Target, a PIN domain-containing protein from Phyllobacteriaceae: MTGLDTNVLLGWLLNRRSKLPGGGPFRISLIVLVELVWVLQSQFRNSRSEIASIIETLLQIPDVDVAGRDAVKAALDDFRDGGADFADYLIGHDNALSGCETTWTCDRKAGRNPRFTLLQMEN

Starting nanobody (VHH): QVQLVESGGGLVQAGGSLRLSCAASGFTDSDLAAAWYRQAPGKEREWVAAITSIGDSKKYADSVKGRFTISRDNAKNTVYLQMNSLKPEDTAVYYCYVYDYGEYWGQGTQVTVSA

The two are predicted to dock like this:
Amino acid sequence: MTGLDTNVLLGWLLNRRSKLPGGGPFRISLIVLVELVWVLQSQFRNSRSEIASIIETLLQIPDVDVAGRDAVKAALDDFRDGGADFADYLIGHDNALSGCETTWTCDRKAGRNPRFTLLQMEN
Amino acid sequence: QVQLVESGGGLVQAGGSLRLSCAASGFTDSDLAAAWYRQAPGKEREWVAAITSIGDSKKYADSVKGRFTISRDNAKNTVYLQMNSLKPEDTAVYYCYVYDYGEYWGQGTQVTVSA
Repeated sequence: MTGLDTNVLLGWLLNRRSKLPGGGPFRISLIVLVELVWVLQSQFRNSRSEIASIIETLLQIPDVDVAGRDAVKAALDDFRDGGADFADYLIGHDNALSGCETTWTCDRKAGRNPRFTLLQMEN
Repeated sequence: QVQLVESGGGLVQAGGSLRLSCAASGFTDSDLAAAWYRQAPGKEREWVAAITSIGDSKKYADSVKGRFTISRDNAKNTVYLQMNSLKPEDTAVYYCYVYDYGEYWGQGTQVTVSA
């Protein structure tokens, strides 16, 4: 089992048209997945649907183990139609799968999601 | 290591056209993923356009959409920015950004659009 860092994964997606070399199985951590999304949005302005399709493809590769797979699939469903960052939806679903009744947030976009409770800031 | 050489900048009158080139050497793979940024004096650097093999391959900032076209020639490891209908507001140093298992930046090429 070989872990992939963000630069290697992005290089395979961007420079090799998502063609992974042999030598698996591979593992993608949640941190790498969040960094991947950030680079695709910030440097390349990929849409939510384009990014979601890439992550779905990674989830379907037999030799690739994506950490927190159930939380990632749930976060993708919310990310396609929502306005919050992918990482926000991932936090909310990861916490729910771990038994949290809710996740507190100050982000209004994330707070519209059923996995969150919007914390109103009173100084 | 990847090295980037930008060219094609210069002085042009409003309404004119320029074509910028960014030649990448030392590139390790077949598909060139790139973007153009620009920075006017006293302003922050801004994203202009990008080209990848993911989804719709070309993306543009609203301020340049319909006037600028990004393209690439993978065989030559070169990215182009065709700039048409230039305005004085387009005056900036234009930077090439390339991804190749990491991020690389060019040194910039000056574009000056006179009224």

The site comprised helical target residues (N7, V8, L10 to N15, V39, S42 to F44, E50, S53 and I54) and loop residues (R16, R17 and R45 to S47). The binder engaged it through all three CDRs and framework residues Y37 and W47. Numbering is sequential along each chain and follows no antibody scheme. All structures and outcomes were computed predictions, and none was measured in a laboratory.

## Round 1

When S30N and T52G were applied together, predicted binding weakened greatly. CDR1 position 30 merely exchanged a marginal contact with target N15 for one with R17. In CDR2, T52 had packed against target L14 and F44, whereas glycine only grazed L14. Uncovering this hydrophobic patch was the likelier cost, although neither substitution was tested alone.

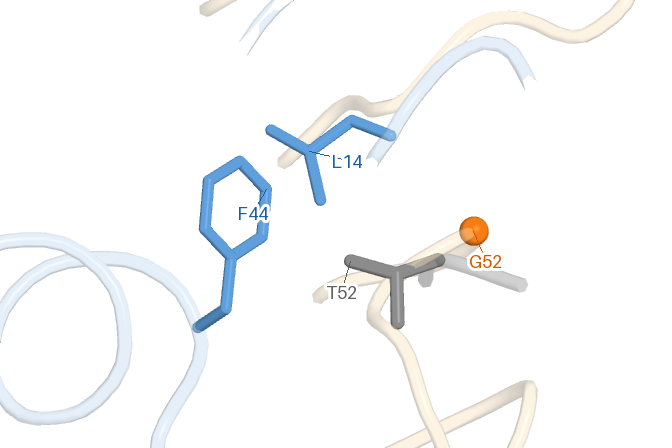
T52G beside target L14 and F44, with the old side chain in gray, the new one in orange and target residues in blue. Only one of the repeated predictions is pictured each time, with dashes for its possible hydrogen bonds; the text counts only contacts that most of the models share.

## Round 2

When D29Y was modeled in CDR1, the complex was strongly destabilized. The aspartate had only brushed target N15, yet the tyrosine variant could not be placed reliably. So faint an original contact did not explain the loss.

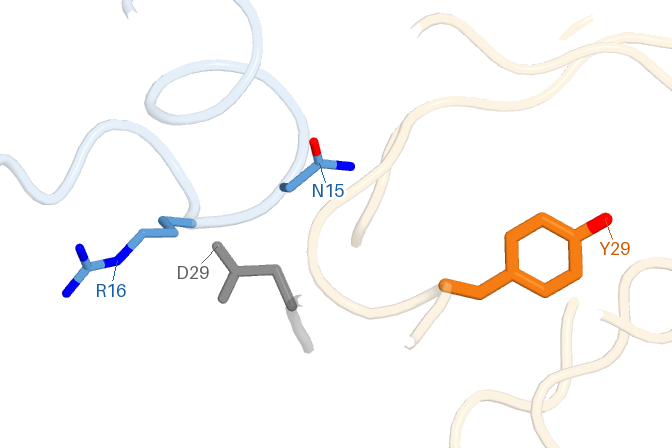
D29Y near target N15 and R16, overlaid on the earlier design's pose.

## Round 3

Next to the current lead, still the starting design, the D56G/Y101R variant was predicted to bind far worse. In CDR2, glycine removed a like-charge approach to target E50, but the backbone hydrogen bond to that residue also disappeared. In CDR3, R101 lay against target N7, abandoning the tyrosine's packing on V8 and G11. Arginine was probably a poor replacement for a flat ring there, though the two effects were not separated.

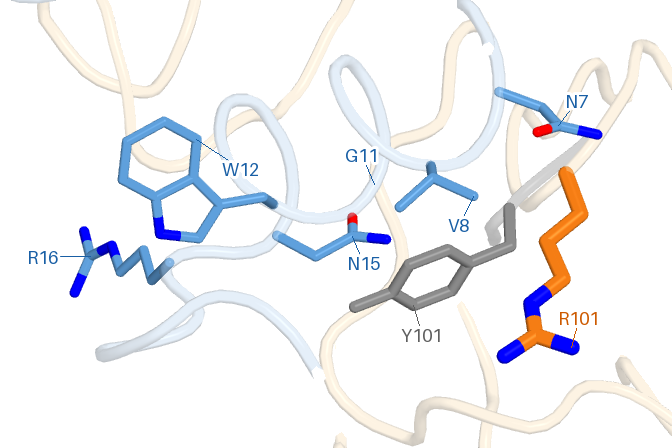
Y101R with target N7, V8, G11, W12, N15 and R16.

## Round 4

Introducing D100Y into CDR3 gave the target a tighter predicted partner. The aspartate had scarcely reached target N15, whereas tyrosine packed against it, plausibly because a broad ring could cover the asparagine side chain. This variant became the current lead.

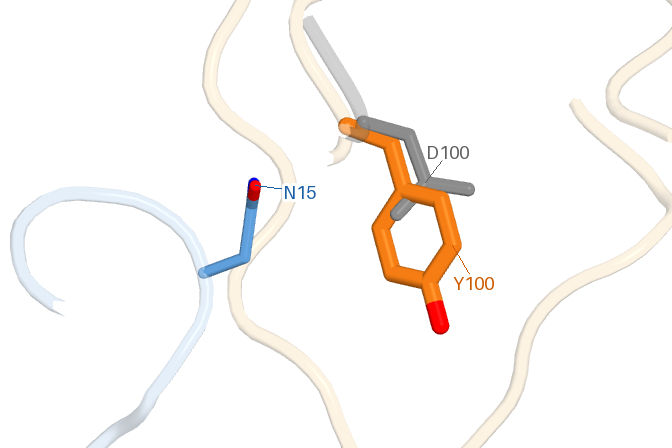
D100Y beside target N15.

## Round 5

There was reason to expect that D31H would weaken binding. In CDR1, D31 had packed against target N15 and R17 and formed a salt bridge with the arginine. Histidine retained the N15 packing and one backbone hydrogen bond, but lost another along with both R17 contacts. A negative charge thus appeared useful opposite R17.

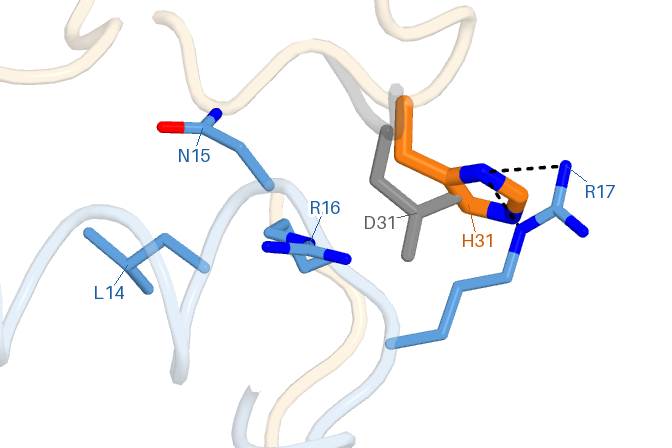
D31H with target L14, N15, R16 and R17.

## Round 6

When S30I was applied, predicted binding persisted essentially unchanged. Serine had packed against target N15, while isoleucine only skimmed N15 and S18. Hydrogen bonds from binder D31 and Y99 to the target backbone were lost without evident cost. Position 30 seemed tolerant, and the current lead was retained.

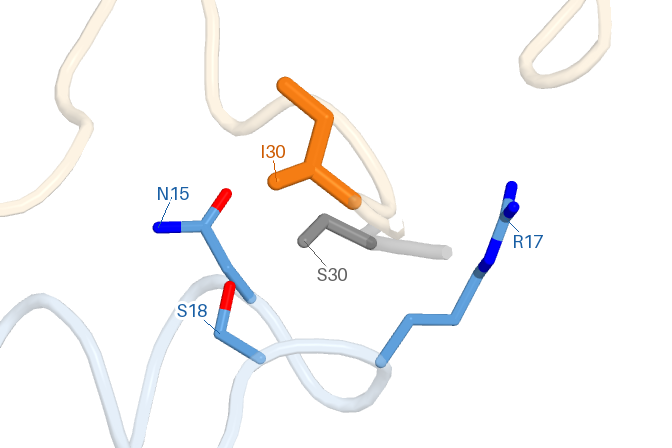
S30I with target N15, R17 and S18.

## Round 7

When Y97D and Y101D were modeled together in CDR3, the complex was greatly destabilized. D97 hydrogen-bonded to target Q43 but lost the tyrosine's packing on Q43 and F44. Y101 had covered target V8, G11 and W12, whereas D101 made no stable contact. The pose shifted, bringing binder L32 against target T6, N7 and E35 and separating binder D31 from N15. Short, charged side chains probably could not replace the two rings on these largely nonpolar surfaces.

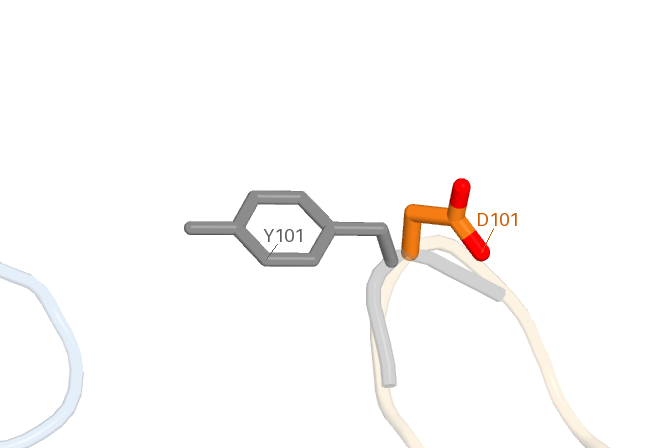
Y101D, with the earlier binder overlaid on the variant's pose and no target residues drawn.

## Round 8

Relative to the current lead, the I54Y/Y100F variant was predicted to bind worse. In CDR2, binder Y54 preserved the packing on target L14 and I54 and added packing and a hydrogen bond with N46. F100 lay against target N15, as tyrosine had. These contacts did not account for the decline, which could not be assigned to either substitution.

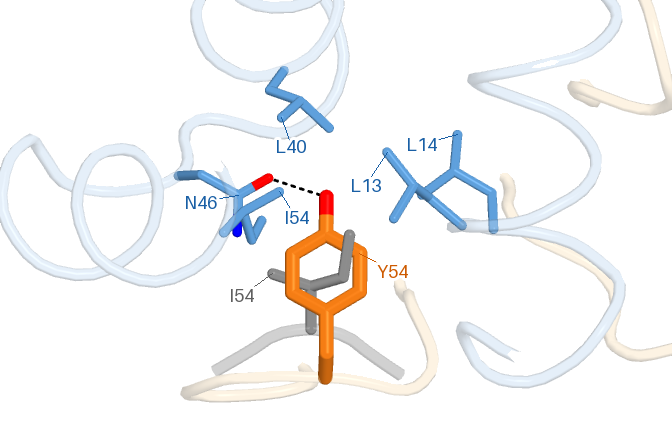
Binder I54Y with target L13, L14, L40, N46 and I54.

## Round 9

With D56E engineered into the binder, the target had an essentially unchanged partner in the model. Glutamate kept the backbone hydrogen bond to target E50 while avoiding the close approach of like charges, and binder I54 gained a backbone hydrogen bond to target N46. The repulsion may therefore have been minor, and the substitution was not carried forward.

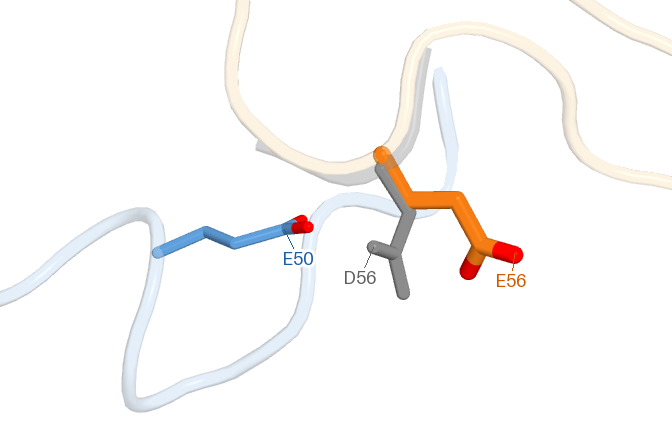
D56E beside target E50.

## Round 10

T52K and G55S together were expected to make binding much weaker. T52 had rested on target L14 and F44, and G55 had lain at the edge of E50, but the variant yielded no dependable pose. A long, charged lysine may have fitted poorly on the hydrophobic patch, although a contribution from serine could not be excluded.

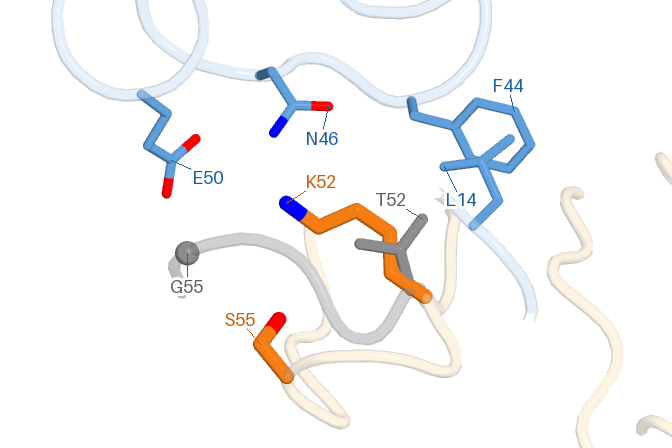
T52K and G55S with target L14, F44, N46 and E50.

## Round 11

When Y97T was applied, predicted binding weakened sharply. Like aspartate in round 7, threonine hydrogen-bonded to target Q43 but gave up the packing on Q43 and F44, and binder D31 again lost its hold on N15. This single substitution suggested that a hydrogen bond could not compensate for the ring at position 97.

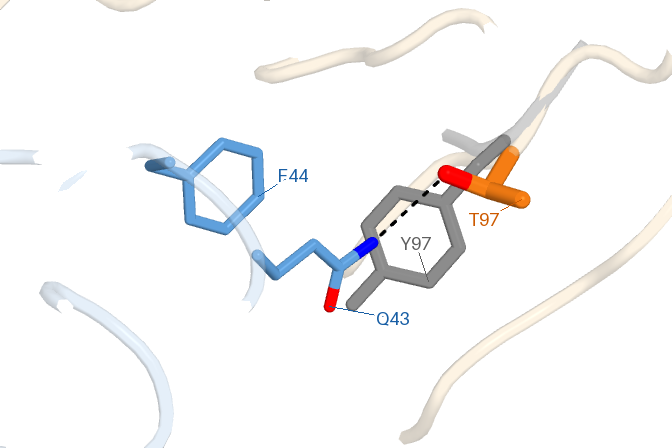
Y97T with target Q43 and F44.

## Round 12

When T52V and Y99L were modeled together, the complex was severely destabilized. V52 kept target F44 but lost L14. In CDR3, L99 retained packing on target L10 and F44 and the backbone hydrogen bond to N15, but lost the tyrosine's packing on L14 and its hydrogen bonds to N7. The withdrawal of both side chains from L14 offered a possible explanation, without implicating one over the other.

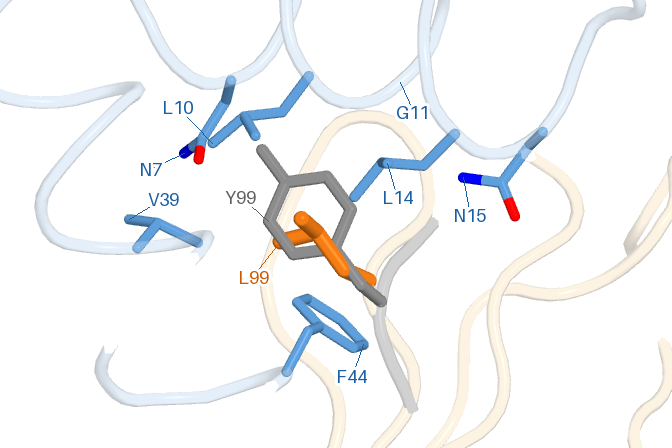
Y99L with target N7, L10, G11, L14, N15, V39 and F44.

## Round 13

Compared with the current lead, the G55F/Y99F variant was predicted to bind better. Glycine had hardly contacted target E50, whereas F55 packed against target E50, S53 and I54. F99 gave up the N7 hydrogen bonds and F44 contact, but packed on N7, L10 and L14. Binder I54 left target L14, and binder D56 lost its contacts with E50. The added surface at position 55 plausibly outweighed these losses, although neither substitution was isolated. Both were carried forward with Y100 in the new lead.

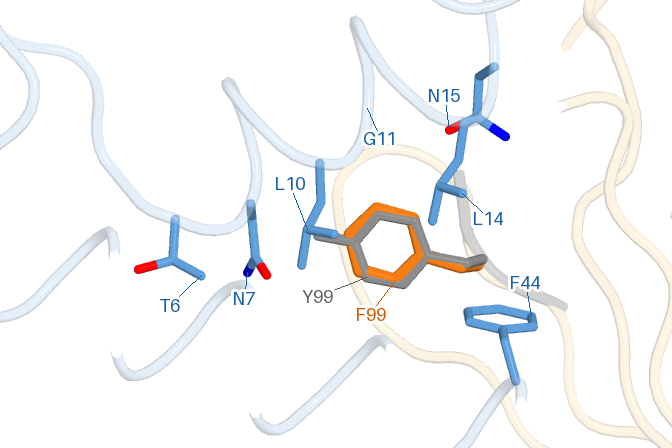
Y99F with target T6, N7, L10, G11, L14, N15 and F44.

## Round 14

Introducing F99P and Y100S gave the target a far looser predicted partner. The two rings had covered target N7, L10, L14 and N15, and no reliable pose emerged without them. Besides the loss of surface, proline may have distorted the CDR3 backbone where it had hydrogen-bonded to N15.

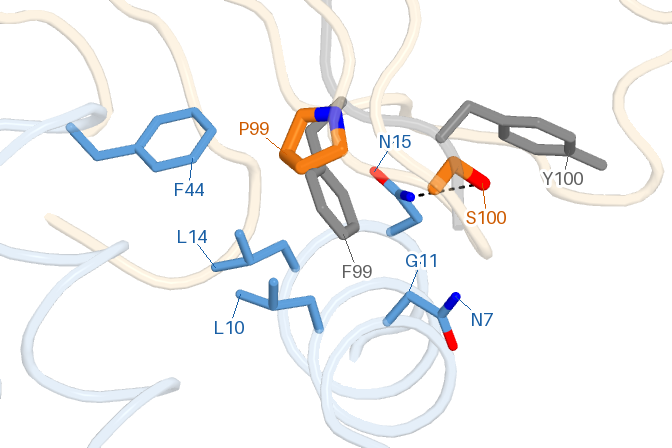
F99P and Y100S with target N7, L10, G11, L14, N15 and F44.

## Round 15

There was reason to expect weaker binding from F99T. Threonine kept the backbone hydrogen bond to target N15 and reached F44, but no longer packed on N7, L10 or L14. Binder T52 also lost L14. The small side chain seemed unable to fill the space that the ring had occupied.

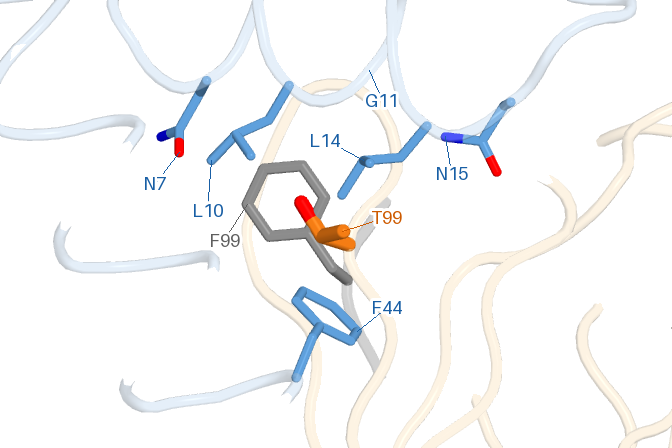
F99T with target N7, L10, G11, L14, N15 and F44.

## Round 16

When Y100K and Y101I were applied together, predicted binding weakened greatly. K100 left target N15 and only grazed G11. Y101 had packed on target V8, G11 and W12 and hydrogen-bonded to N15 and R16, while isoleucine held no lasting contact. Binder S30 and D31 also lost hydrogen bonds to N15. The paired rings may have helped seat both loops, but their contributions were not resolved.

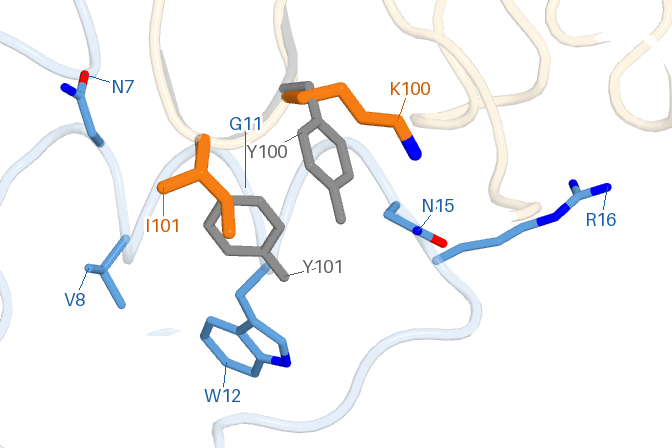
Y101I and Y100K with target N7, V8, G11, W12, N15 and R16.

## Final design and preferences of the site

The best design was that of round 13, carrying G55F, Y99F and D100Y. It was predicted to bind better than the starting nanobody, with a confidently modeled interface.

Final sequence: QVQLVESGGGLVQAGGSLRLSCAASGFTDSDLAAAWYRQAPGKEREWVAAITSIFDSKKYADSVKGRFTISRDNAKNTVYLQMNSLKPEDTAVYYCYVFYYGEYWGQGTQVTVSA

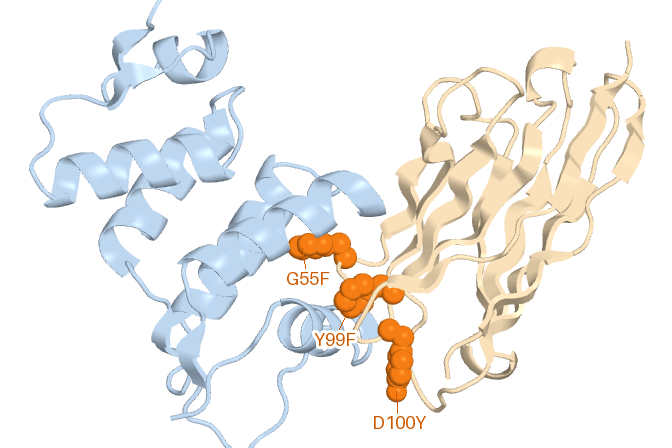
The final complex, with the target in pale blue, the binder in pale orange and side chains that differ from the start as orange spheres.

Overall, the predictions favored an aromatic CDR3. Single substitutions supported tyrosine at binder position 97 against target Q43 and F44, a ring at 99 against L10 and L14, and tyrosine at 100 against N15. Paired substitutions gave less direct support for Y101 over target V8, G11 and W12, compact T52 on L14 and F44, and F55 against E50, S53 and I54. In CDR1, aspartate at 31 was preferred opposite target R17.

Binder Y37, W47 and E103 hydrogen-bonded to target Q43, A33 and A50 packed on F44, and K59 formed a salt bridge with E50, but none was varied. Positions 30 and 56 tolerated isoleucine and glutamate, respectively. The predictions argued against tyrosine at 29, against disturbing the packing of T52, and above all against trading the CDR3 rings for small, aliphatic or charged side chains, even where a hydrogen bond was gained.